# Side-chain requirements of a minibinder against a Roadblock/LAMTOR2 protein

The target is a Roadblock/LAMTOR2 domain-containing protein, or one domain of it, from a Candidatus Lokiarchaeota archaeon. Its site combines aromatic and aliphatic side chains from helices and strands with charged residues around them. The binder is a helical miniprotein of 78 residues.

Target sequence: MEIFNKFKNYFSTSIENLKELEKELMELQNQFKSGFIAVFGFGGRVKGLPLIYKAENKDRIKKISAKFVNTLNSVDNLLSTQSVENLNIRFTENIIHYRRVNNEIGIIALIEYGRDIDKVKDWIGDHLSNVKALFR

Starting binder: LSEELERMAAKLGEDGKAFLAFGQEMAEKGELRRFVIALNNMVKDAERAGKREEAEESAKALEILVRMAEEKRERRAQ

Backbone model:
Amino acid sequence: MEIFNKFKNYFSTSIENLKELEKELMELQNQFKSGFIAVFGFGGRVKGLPLIYKAENKDRIKKISAKFVNTLNSVDNLLSTQSVENLNIRFTENIIHYRRVNNEIGIIALIEYGRDIDKVKDWIGDHLSNVKALFR
Amino acid sequence: LSEELERMAAKLGEDGKAFLAFGQEMAEKGELRRFVIALNNMVKDAERAGKREEAEESAKALEILVRMAEEKRERRAQ
Repeated sequence: MEIFNKFKNYFSTSIENLKELEKELMELQNQFKSGFIAVFGFGGRVKGLPLIYKAENKDRIKKISAKFVNTLNSVDNLLSTQSVENLNIRFTENIIHYRRVNNEIGIIALIEYGRDIDKVKDWIGDHLSNVKALFR
Repeated sequence: LSEELERMAAKLGEDGKAFLAFGQEMAEKGELRRFVIALNNMVKDAERAGKREEAEESAKALEILVRMAEEKRERRAQ
């Protein structure tokens, strides 16, 4: 059972930092009436999987994240040697903000107009290195 | 447990059965996504270190956890 014991060590060394990030994400999320913020997989073995999010938003995050993965794949194909680092998409009542963490992981936020989008962007910037450290 | 999950676990032999039981316990505790993250990191570290057998074994285990996470979400969504 060598691989199982090694896996338990990976889990034990990351669990406190994961819980801290989840807590801070939930604190930010509580400031949104109808939006969300989530860490999700857009590639690799976790493609299409929401990874860190507030549980009450699960269904909405799943639906939007799955469709957004298709959008990212299409946009990445526009410039064959380049990848999208961030996106802002302005809809009639909401903004989707996206930030790449690595080749498999991204952060997505759905933000109502009338909320401070700069606060969300600042939060992402402040936590980006922590998220990068948690997702190798 | 679905038939597909049991088939995937059987490919890992006795370790697969123990891993599947552990994954179910973690899902009941609400920890499954955290385990997916940790196992994905282990796969990536093994790949970068050139540890091919370790990477292959851990990737098969990750596939089981991802499938389990997808199945648990589908049941809750219904």

All structures and outcomes described here are computed, and none rests on a binding measurement. Each mutant is compared with the parent, meaning the best design so far, and its substitutions are carried forward only where stated. Substitutions and numbered helices always belong to the binder.

## 1. Ala38→Met

Ala38→Met, in helix 3, is predicted to be harmless. Alanine sits against target Tyr10 and Phe11, whereas methionine only grazes target Phe7, Tyr10 and Ile15, so the added length yields no firmer packing.

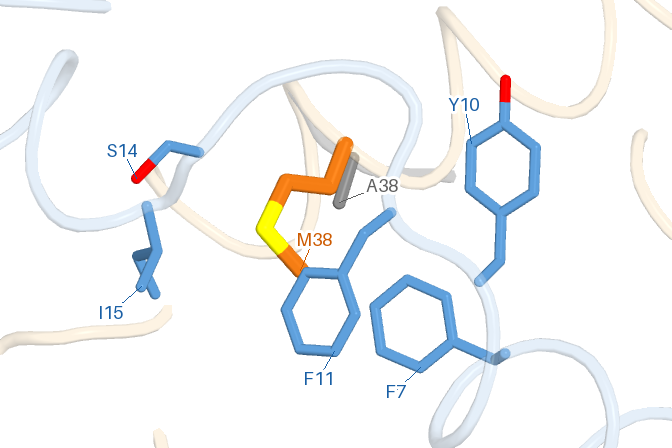
Ala38→Met near target Tyr10 and Phe11, with the old side chain gray, the new one orange and target residues blue. These views use one predicted model apiece and draw its polar contacts as dashes; the discussion ignores those that don't recur across predictions.

## 2. Asn41→Ser/Val66→Ala

The predicted effect of Asn41→Ser/Val66→Ala is negative. In helix 3, Asn41 hydrogen-bonds to the backbone of target Leu134 and Arg136. Serine keeps the former bond but loses Arg136, a plausible cost of its shorter reach. Position 66 in helix 4 makes marginal contact either way, although it may contribute.

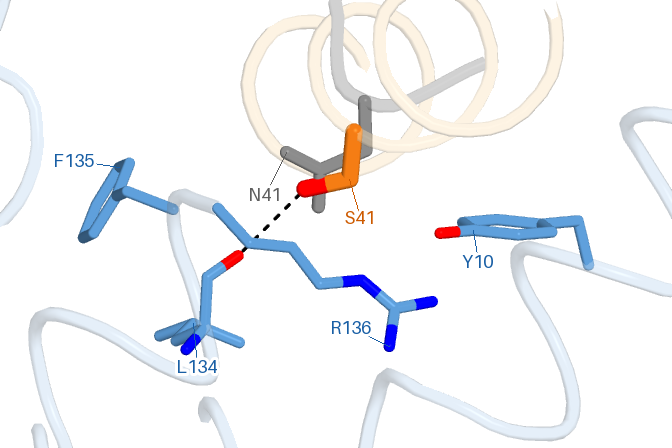
Asn41→Ser with target Tyr10, Leu134 and Arg136.

## 3. Met42→Tyr/Leu62→Val

Met42→Tyr/Leu62→Val is level with the parent by the score. Tyrosine in helix 3 preserves packing with target Lys6, Phe7 and Tyr10 while giving up Ile3. Valine in helix 4 meets target Arg45, as leucine does.

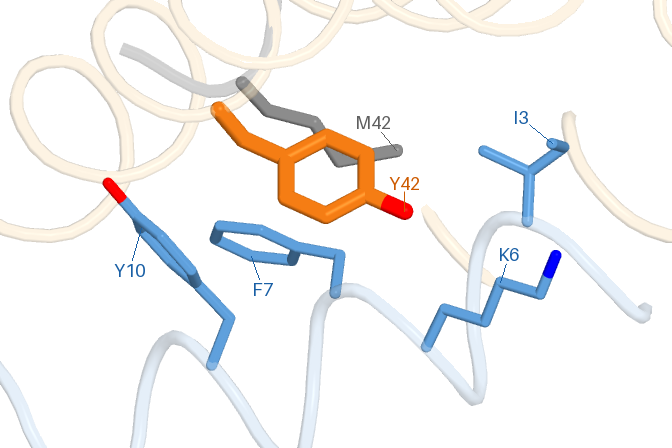
Met42→Tyr among target Ile3, Lys6, Phe7 and Tyr10.

## 4. Phe19→Leu

Phe19→Leu, in helix 2, has a neutral predicted effect. Both side chains rest against target Phe4 and Phe7, which suggests that this contact does not require an aromatic ring.

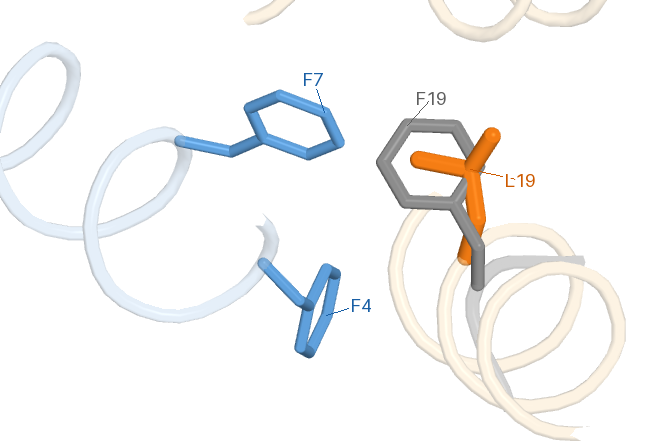
Phe19→Leu beside target Phe4 and Phe7.

## 5. Glu31→Thr/Glu54→Asp

Glu31→Thr/Glu54→Asp is predicted to be harmless. Threonine in helix 3 loses only glancing contacts with target Phe11, Ile15 and Lys19. Aspartate in helix 4 no longer packs against target Lys6 but retains the salt bridge to it.

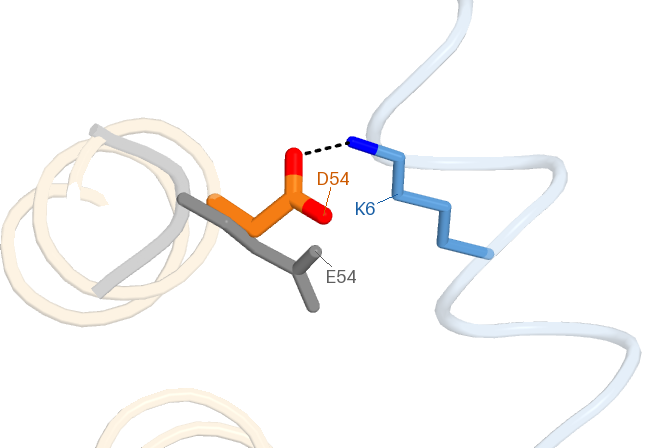
Glu54→Asp opposite target Lys6.

## 6. Met42→Leu

By the score, Met42→Leu changes little. Like tyrosine, leucine covers target Lys6, Phe7 and Tyr10 without reaching Ile3, so that last contact appears dispensable.

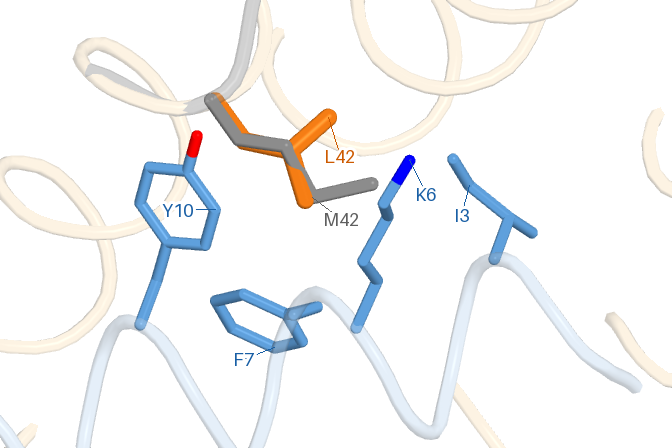
Met42→Leu with target Ile3, Lys6, Phe7 and Tyr10.

## 7. Glu31→Leu/Arg73→Gln

For Glu31→Leu/Arg73→Gln, the predicted effect is neutral. Leu31 finds no lasting partner. In helix 4, Arg73 lies against target Lys58 and near the like charge of target Lys62. Glutamine removes that charge and packs against Lys62 instead, with no net benefit for the mutant.

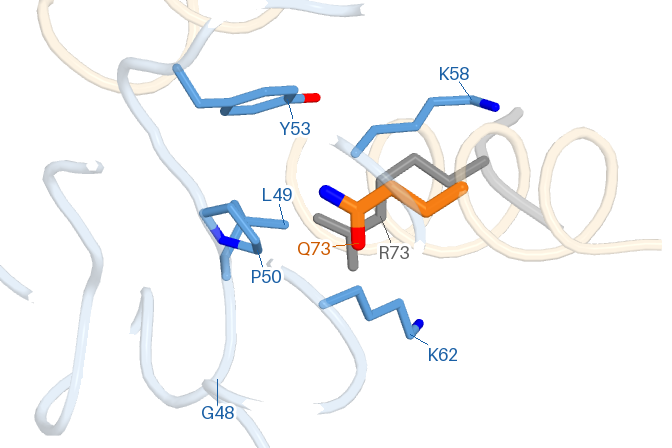
Arg73→Gln near target Pro50, Lys58 and Lys62.

## 8. Arg76→Asp

Arg76→Asp, in the terminal loop, is predicted to be neither helpful nor harmful. A like-charge approach to target Lys58 becomes a salt bridge, but such a pair may be worth little where a flexible end meets solvent.

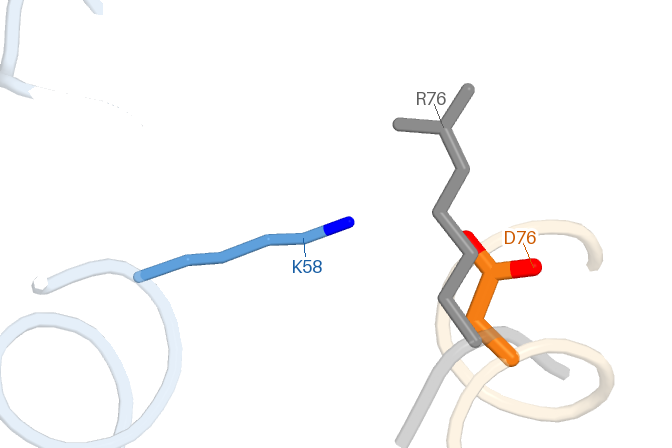
Arg76→Asp beside target Lys58.

## 9. Glu31→Asp/Ala59→Leu

Glu31→Asp/Ala59→Leu roughly matches the parent by the score. Asp31 only brushes target Lys19, and leucine in helix 4 contacts target Arg45, as alanine already does. Neither position acquires a new partner.

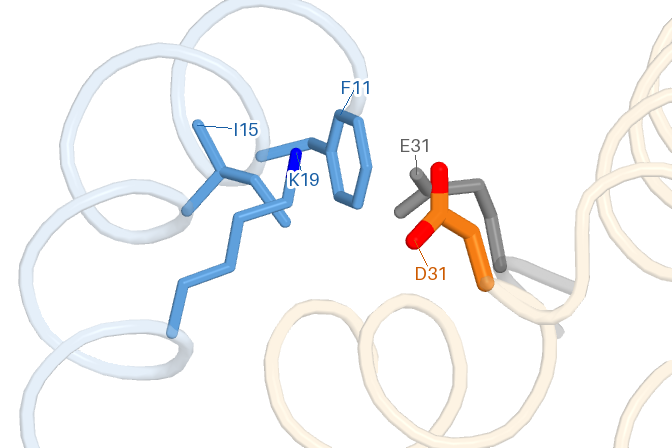
Glu31→Asp near target Phe11, Ile15 and Lys19.

## 10. Arg34→Phe

The predicted effect of Arg34→Phe is positive, and this mutant becomes the parent. From helix 3, arginine forms a salt bridge with target Glu22, but lays its charge beside target Lys19 and the nonpolar Phe11, Ile15 and Leu18. Phenylalanine packs against target Leu18, Lys19, Glu22 and Ile52. An uncharged ring probably suits this largely hydrophobic patch well enough to outweigh the lost salt bridge.

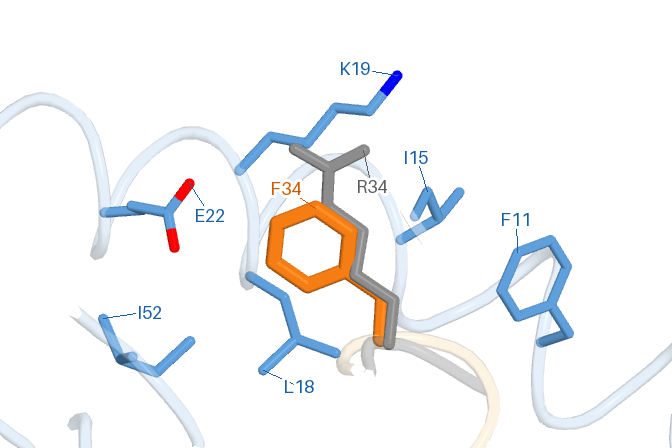
Arg34→Phe among target Leu18, Lys19, Glu22 and Ile52.

## 11. Leu39→Arg/Glu47→Leu

Leu39→Arg/Glu47→Leu, both in helix 3, is predicted to be harmful. Position 39 still touches target Phe7 but now brings a charge to that ring, while position 47 loses its salt bridge to target Arg45. Either change could be responsible.

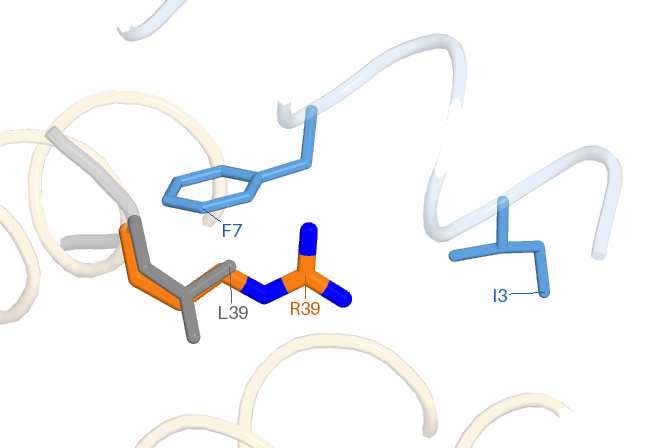
Leu39→Arg near target Ile3 and Phe7.

## 12. Phe19→Ile/Ala38→Ser

Phe19→Ile/Ala38→Ser is superior by the score, and both substitutions are carried forward. Serine keeps alanine's packing with target Phe7 and Phe11, reaches target Tyr10 and adds a hydrogen bond to target Ser14. Isoleucine retains target Phe4 but loses Ile3 and Phe7. The compact hydrogen-bonding side chain seems the likelier source of the gain, although neither substitution is tested alone.

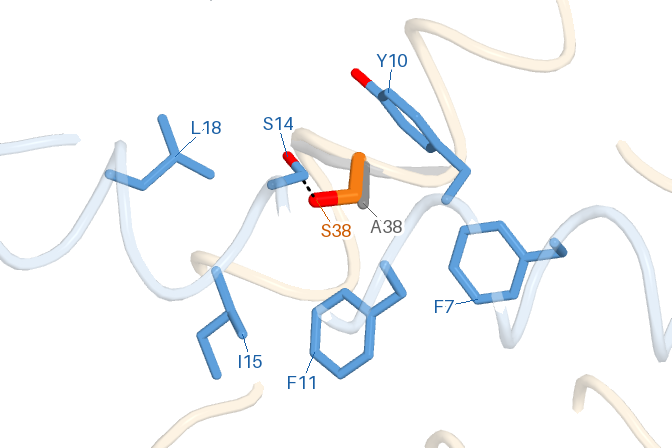
Ala38→Ser with target Phe7, Tyr10, Phe11 and Ser14.

## 13. Glu14→Met/Ile37→Tyr

Glu14→Met/Ile37→Tyr has a strongly negative predicted effect. Position 14 in helix 2 contacts target Met1 either way. Ile37, in helix 3, fits among target Leu18, Leu51, Ile52 and Phe135, whereas tyrosine gives up Leu18 and Ile52 and reaches target Ile105. A long ring with a polar tip probably fits this pocket poorly, though a contribution from Met14 cannot be excluded.

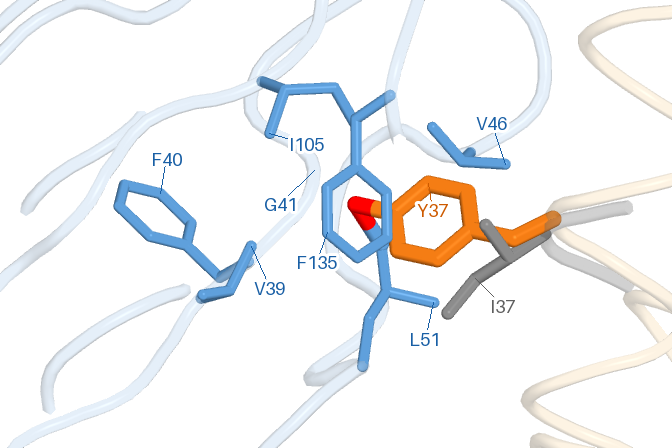
Ile37→Tyr among target Leu51, Ile105 and Phe135.

## 14. Phe35→Val/Arg73→Met

Phe35→Val/Arg73→Met is predicted to be helpful and replaces the parent. Valine in helix 3 maintains the contacts with target Phe7 and Phe11. Methionine removes a positive charge near target Lys58 and Lys62 and packs against both, as well as target Pro50. Since the earlier Gln73 mutant also removes the charge without benefit, the extra packing may matter more, but valine could share the credit.

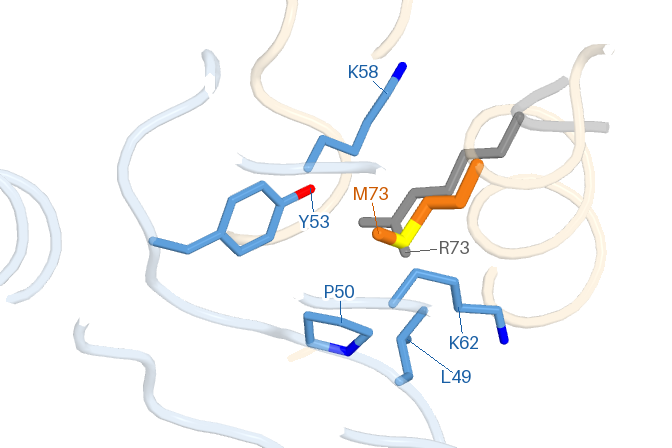
Arg73→Met near target Pro50, Lys58 and Lys62, with the old binder superimposed on the new pose.

## 15. Phe34→Val/Leu39→Ile

By the score, Phe34→Val/Leu39→Ile is far inferior. In the parent, Phe34 spans target Ile15, Leu18, Lys19 and Ile52, and Leu39 meets target Phe7. The mutant cannot be placed reliably on the target, so it offers no contacts to explain the loss. Valine may underfill the patch, and the added β-branching may destabilize helix 3.

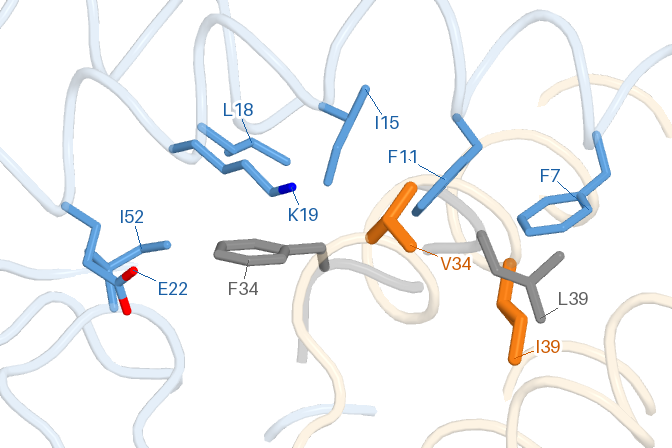
Phe34→Val/Leu39→Ile superimposed on the parent's pose, with target Phe7, Ile15, Leu18, Lys19 and Ile52.

## 16. Leu39→Tyr

Leu39→Tyr is predicted to be harmful. Tyrosine still touches target Phe7, but binder Asp15 loses its hydrogen bonds to the backbone of target Glu2 and Ile3. The bulkier, more polar side chain may disturb the fit around the target's amino terminus.

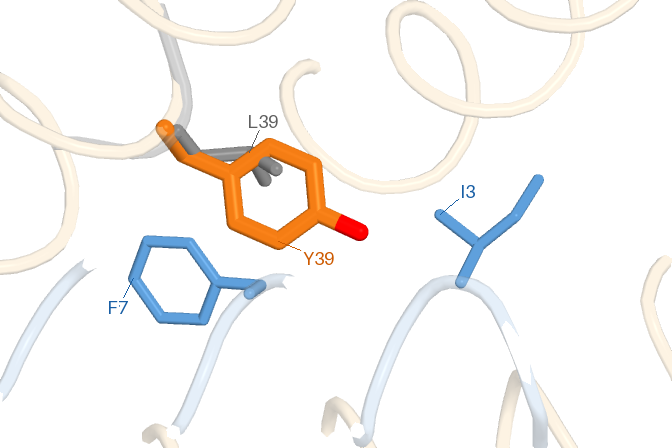
Leu39→Tyr beside target Ile3 and Phe7.

## The resulting design

The best design is mutant 14, which carries Phe19→Ile/Arg34→Phe/Phe35→Val/Ala38→Ser/Arg73→Met. It is far superior to the start by the score, and its interface is predicted with confidence.

Final binder: LSEELERMAAKLGEDGKAILAFGQEMAEKGELRFVVISLNNMVKDAERAGKREEAEESAKALEILVRMAEEKMERRAQ

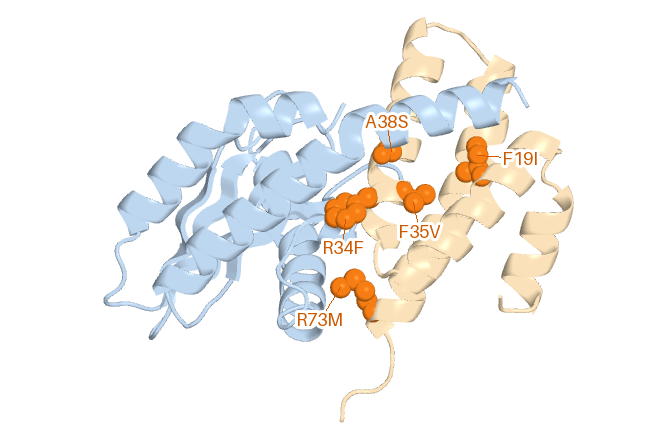
The final complex, with the target pale blue, the binder pale orange and side chains that differ from the start as orange spheres.

The predictions favor an interface carried by binder helix 3, with phenylalanine at 34 and isoleucine at 37 covering the hydrophobic surface around target Leu18 and Ile52, and leucine at 39 against target Phe7. The favored polar residues are serine at 38, facing target Ser14, and asparagine at 41, reaching the target's carboxy-terminal backbone. Further out, favored designs have glutamate at 47 opposite target Arg45 and methionine at 73 beside target Pro50. Of these preferences, only those at 34 and 39 are isolated by single substitutions.

Binder positions 19, 35 and 42 accept the other hydrophobic or aromatic residues tried, while the changes at 31, 54, 59, 62 and 76 make little predicted difference. The predictions argue against arginine at 34 and tyrosine at 39 and, on the less direct evidence of paired substitutions, against valine at 34, tyrosine at 37, arginine at 39 and a shortened side chain at 41.